Substitutions in a minibinder against a PucR family transcriptional regulator

The target is a PucR family transcriptional regulator from Actinomycetes.

Target sequence: MVRGVPDDALRRALDDLPHLMLRRGDDHYLLGPPALGPAVAAVPGVAAGMSRPFPPGESLRVAQREAAWAATHAAESGRGLVTYGDDTTGRWLPEDPATLTALVEYVLGKVLAYDEAHNSYLLASVRTWLEHNRHMREAATALHIHPNTLAYRLRRFSELSGRDLDSSAAFAEVWLAIRAARQLGLHN

Starting binder sequence: MSEELDDWDFSIFEQAYALVADTDVTKEQLEAEGMKIMAQVLAAAPRSKGSDRDVLLSVLGDLRNYFAYYAREIEAEDAAGVKHKRRYR

Here is the predicted structure of the unmutated complex.
Amino acid sequence: MVRGVPDDALRRALDDLPHLMLRRGDDHYLLGPPALGPAVAAVPGVAAGMSRPFPPGESLRVAQREAAWAATHAAESGRGLVTYGDDTTGRWLPEDPATLTALVEYVLGKVLAYDEAHNSYLLASVRTWLEHNRHMREAATALHIHPNTLAYRLRRFSELSGRDLDSSAAFAEVWLAIRAARQLGLHN
Amino acid sequence: MSEELDDWDFSIFEQAYALVADTDVTKEQLEAEGMKIMAQVLAAAPRSKGSDRDVLLSVLGDLRNYFAYYAREIEAEDAAGVKHKRRYR
């Protein structure tokens, strides 16, 4: 998906490449070989997102969502081209912001409200604990707190979220929701 | 938020991609099947409104060029005796 450039500038850049193009509002959707990426990126002022390669005969809906997400990231980061599947995209998170927001609200909503109301750091504490592979002392050191304080925060998080962090299913939901929050720019 | 592609847009692009990516397709088959895909776009254009109609006509031109490109690739590969191997997105 390509945003922010005139139709004729884009068509001139792609003249020698096979492509299908469809304009919806201010956005251009392109289907074609990987060489489209560099060709589009060369257009001044472009903000473009590119999906992962995909086989023929499969629905384009996943590829369209990947490209749209990447294009939004390109526009927000000031990069001309973003390819889905780099470190900034996460792994297999839902692609659209509304779905990401619903995931965050479903899992973390009460935690976020608590942190805002009490100026607390429950979300940041769990995130840091996960980043340190659930090692209490290392995470507490990174947070500049005592391990007992971190243990309290983890317990409070579990109470508010309703998720037992020793449960594999609950752990997976929390991990994904925290990554979704980071993707949406939620920094608490 | 950008507008999303609808089911019809997906169907047209999916058919076109599947056709050009088929390593067993002949030039003549590509051209014949490509014409059928383009006919679907032509059939939709009279019922479309305003800017959607302009988009459909642009898609028709793109399909023509797209199939012409891959038809030339197949012809060149057949002349050289090379099997068609394509990687697409």

Every structure and outcome here is a computed prediction, and none comes from a binding measurement.

With the starting sequence as the baseline, what does F13V do in the binder's first helix? The prediction is essentially unchanged, so F13 stays. The phenylalanine lies against target L20, M21, L22 and L31. Valine keeps those leucines and trades M21 for target L60, while binder Y17 reaches target L31 and binder D6 gains a backbone hydrogen bond involving target R24. These new contacts may make up for the smaller side chain in this hydrophobic patch.

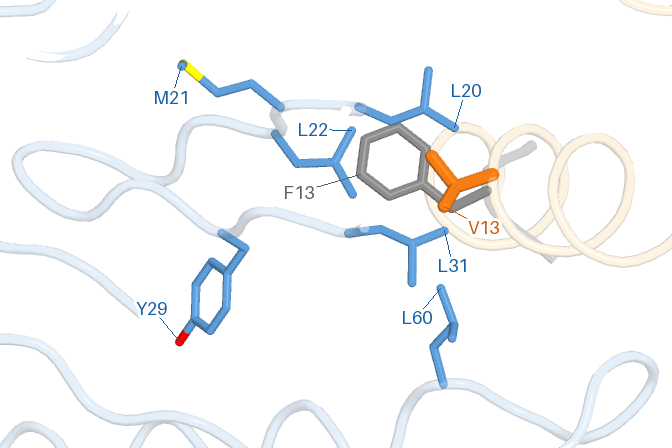
F13V is shown with the old side chain in gray, the new one in orange, and target L20, M21, L22, Y29, L31 and L60 in blue. These views use one predicted model apiece and draw its polar contacts as dashes; a bond that most other predictions lack is treated as absent in the text.

How does a design with V55I, in the binder's third helix, compare? It comes out level with the baseline and is set aside. Neither valine nor the slightly longer isoleucine holds a consistent contact with the target. Binder Y17 picks up target L31, with no evident benefit.

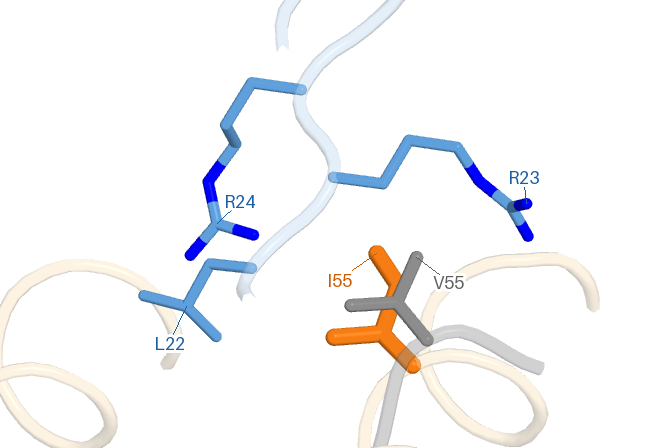
V55I is shown with target L22, R23 and R24.

What follows from Y88L, in the loop that ends the binder? Neither a gain nor a loss is predicted, and Y88 remains. The tyrosine only grazes target P53 and F54, whereas leucine rests against target P56. Exchanging one modest nonpolar contact for another may leave the balance where it was.

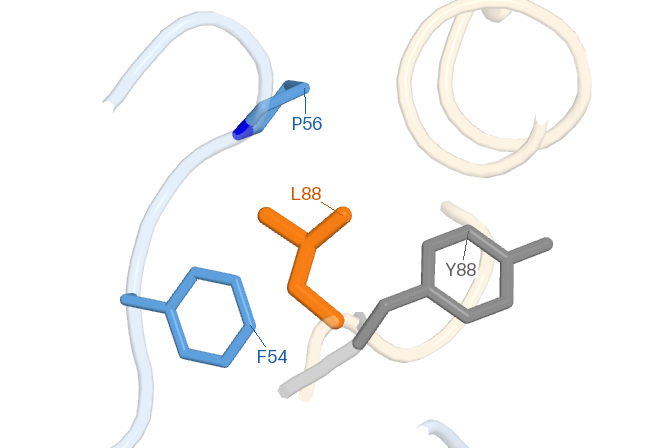
Y88L appears beside target F54 and P56.

Suppose the binder's first helix takes A16I: how does the design fare? The result is a predicted loss, so alanine is kept. A16 lightly brushes target L20, but with isoleucine the binder cannot be placed reliably on the target. A bulky, branched side chain may crowd this spot or disturb the helix, though there are no dependable new contacts to confirm either idea.

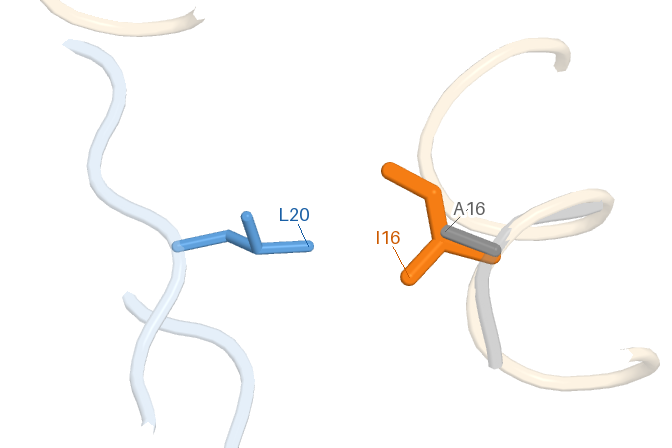
A16I is drawn with target L20.

Does D7T, early in the binder's first helix, change the picture? The design ties with the baseline, which keeps D7. Aspartate forms a salt bridge with target R61, and threonine hydrogen-bonds to the same arginine. A neutral polar partner therefore seems to serve about as well as a charged one.

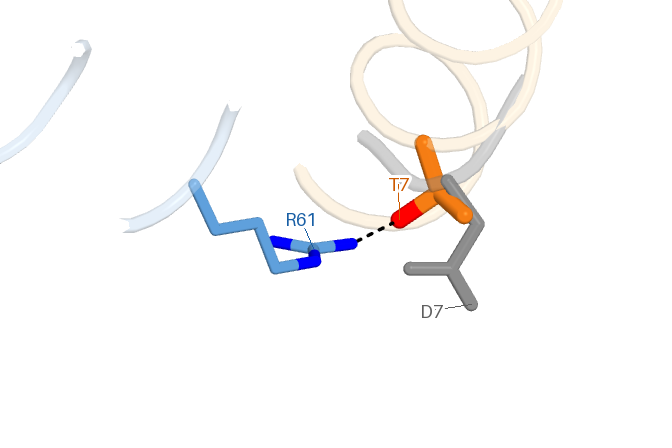
D7T is shown next to target R61.

What happens when V55T puts a hydroxyl group into the binder's third helix? The prediction holds steady, and the substitution is not adopted. Threonine resembles valine in shape and likewise makes no lasting target contact. Elsewhere, binder Y88 settles against target P55 without shifting the outcome.

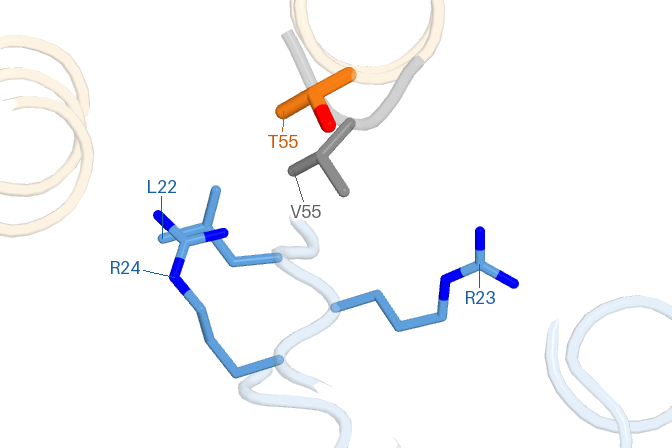
V55T appears with target L22, R23 and R24.

How does the larger ring of F10W fare in the binder's first helix? There is no appreciable predicted change, so F10 stays. Phenylalanine sits against target L60, R61 and Q64. Tryptophan keeps L60 and Q64, gives up R61, and reaches target L22 and Y29. The site apparently has room for either aromatic ring, but the wider reach brings no clear advantage.

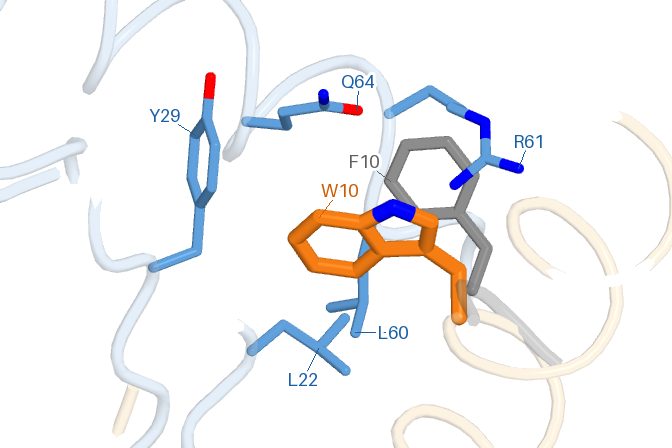
F10W is shown among target L22, Y29, L60, R61 and Q64.

What is the effect of V59I in the binder's third helix? It is predicted to be neutral, and the baseline retains valine. Neither side chain engages the target consistently, so the added carbon probably has little to contribute to the interface.

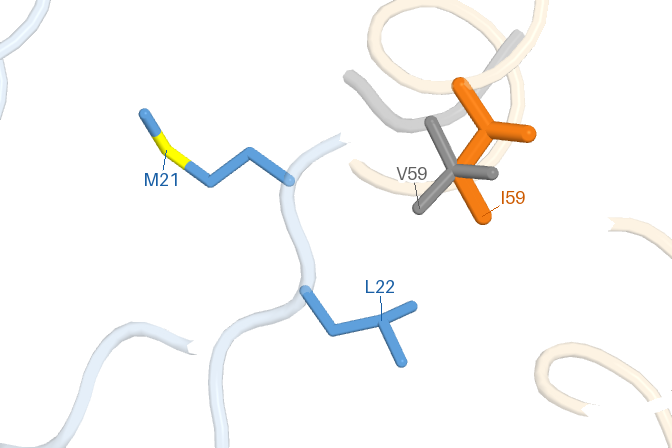
V59I is drawn with target M21 and L22.

Farther along that helix, what does D62F do? It brings a large predicted loss and is discarded. Binder D62 forms a salt bridge with target R11, lies against target L20 and hydrogen-bonds to the backbone of target M21. With phenylalanine, no trustworthy arrangement of the complex emerges. A phenyl ring can neither pair with the charge nor replace the hydrogen bond, so the likely cause is the removal of a polar anchor, perhaps made worse by the added bulk.

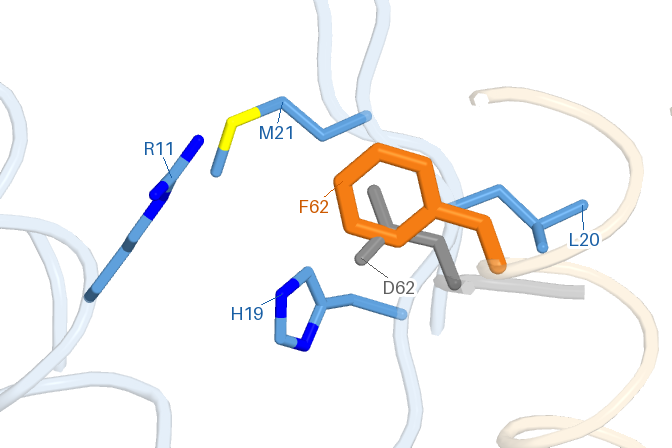
D62F is shown with target R11, H19, L20 and M21.

How does E3Y, near the start of the binder's first helix, turn out? The design is on a par with the baseline, and E3 is retained. Glutamate has no regular partner on the target, and tyrosine merely skims target R24. The position seems too peripheral for the ring to bury much surface.

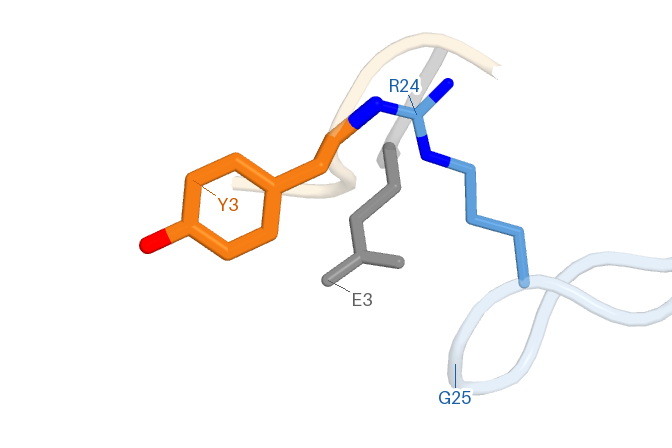
E3Y appears with target R24 and G25.

What comes of R89Q, at the tip of the binder's terminal loop? This is a predicted gain, and the design becomes the baseline. Arginine lies along target P33, P34, M50 and P53 and hydrogen-bonds to the backbone of target S51. Glutamine instead sits against target G32, and its own backbone hydrogen-bonds to that of target F54. Since the new bond joins main chains, the shorter, uncharged side chain may help indirectly, by letting the loop settle into a different position.

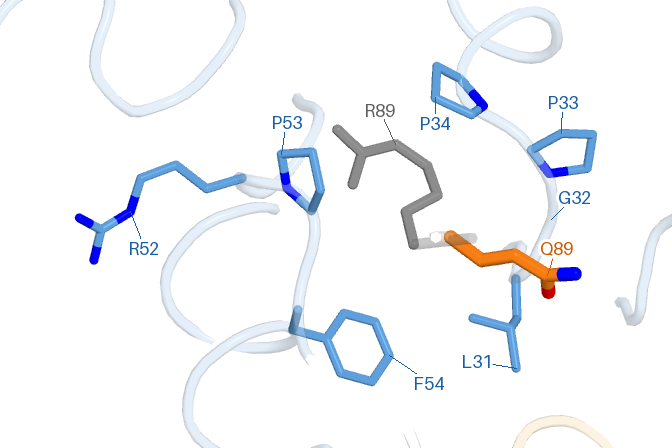
R89Q is shown with target L31, G32, P33, P34, R52, P53 and F54.

With Q89 in place, what does D6E do in the binder's first helix? It leaves the prediction about where it was, so D6 stays. Aspartate makes only glancing contact with target R24, while the longer glutamate lies against it. The charge is the same, and the closer contact seems to add little.

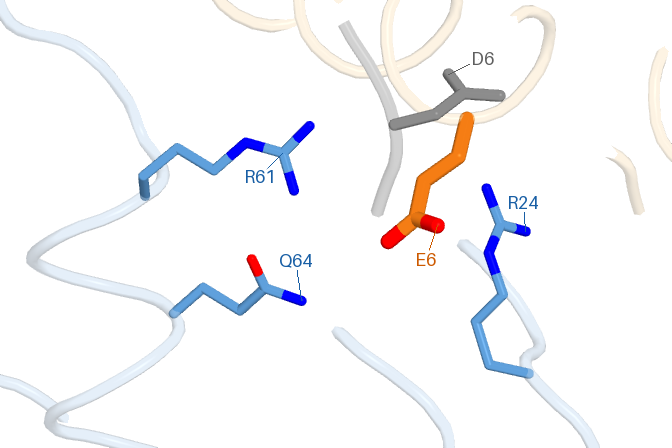
D6E is drawn with target R24, R61 and Q64.

One helical turn along, how does D9I fare? A large predicted gain makes this design the baseline, now carrying both I9 and Q89. Binder D9 touches target L22 and forms a salt bridge with target R24. Isoleucine gives up the bridge and keeps L22, while binder D6 also comes against L22 and binder Q89 reaches target P33. A plausible reading is that a nonpolar side chain suits this leucine better than a carboxylate, which is costly to pull away from water. The salt bridge may not have repaid that cost.

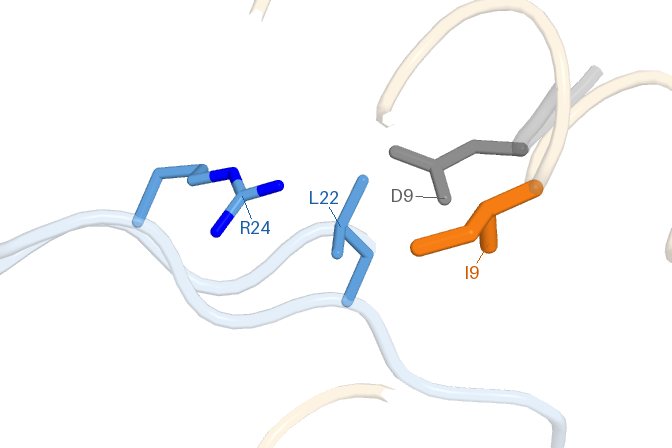
D9I appears beside target L22 and R24.

What does L63Y do in the binder's third helix? The design shows a predicted loss, and L63 is kept. Both side chains rest against target L20, and binder F13 even adds a contact with target L31, so the contacts do not explain the result. Tyrosine's larger ring or its hydroxyl may simply fit less comfortably than leucine.

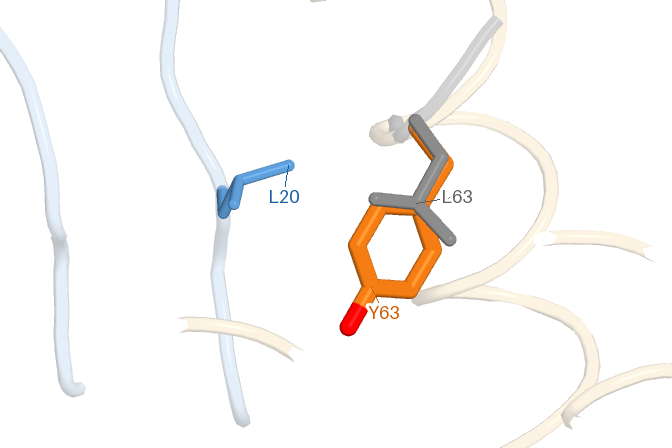
L63Y is shown next to target L20.

How does V55T behave in the binder's third helix when the baseline includes I9 and Q89? Again the prediction hardly moves, and valine stays. V55 now makes faint contact with target L22, R23 and R24, and threonine only with L22. Together with the earlier designs at this position, that suggests a site at the rim that tolerates small changes in size or polarity.

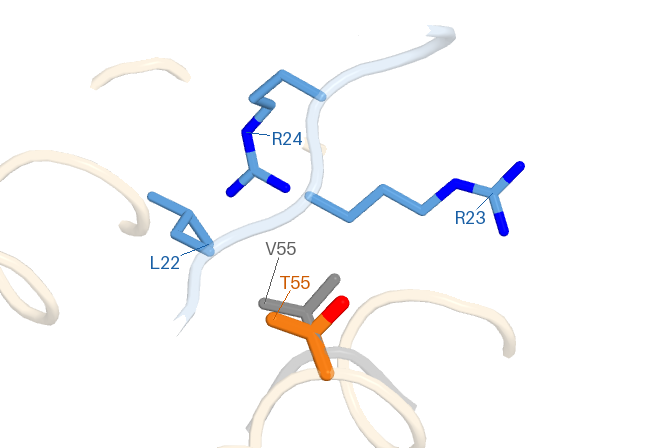
V55T is drawn alongside target L22, R23 and R24.

The best design overall combines D9I and R89Q. It shows a large predicted gain over the start, and its interface is modelled with confidence.

Final binder sequence: MSEELDDWIFSIFEQAYALVADTDVTKEQLEAEGMKIMAQVLAAAPRSKGSDRDVLLSVLGDLRNYFAYYAREIEAEDAAGVKHKRRYQ

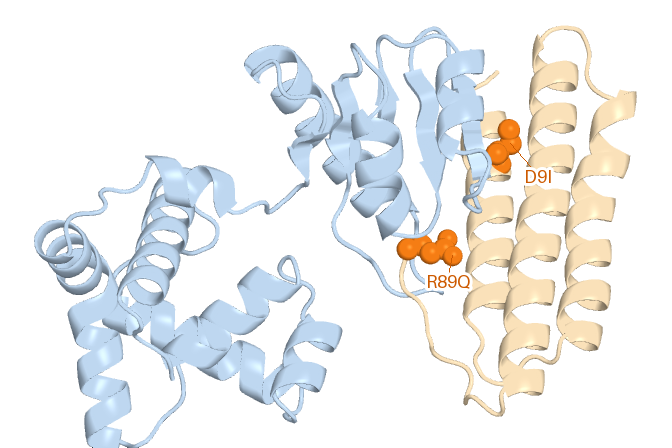
The whole final complex is shown with the target in pale blue, the binder in pale orange, and the side chains changed by D9I and R89Q as orange spheres.

The predictions favor a binder whose first helix presents a nonpolar face to target L20, M21, L22 and L60. Isoleucine is strongly preferred to aspartate at binder position 9, while position 10 accepts phenylalanine or tryptophan and position 13 accepts phenylalanine or valine. On the third helix, binder position 63 does better with leucine than with tyrosine against target L20. Binder Y66, Y69 and Y70 cover target P18, binder Y17 and A21 meet target P56, and binder E14 and Y17 hydrogen-bond to the target's backbone, though no substitution tests these residues.

Among the polar positions, the predictions favor aspartate at binder position 62, where it bonds to the backbone of target M21, and glutamine at position 89, where the main chain pairs with target F54. In the best design, binder D6 and D7 form salt bridges with target R24 and R61, respectively, although D6E and D7T are each neutral on earlier baselines. The substitutions to avoid are those that put bulk beside target L20, namely A16I, L63Y and especially D62F. Those tried at binder positions 3, 55, 59 and 88 are predicted to make little difference.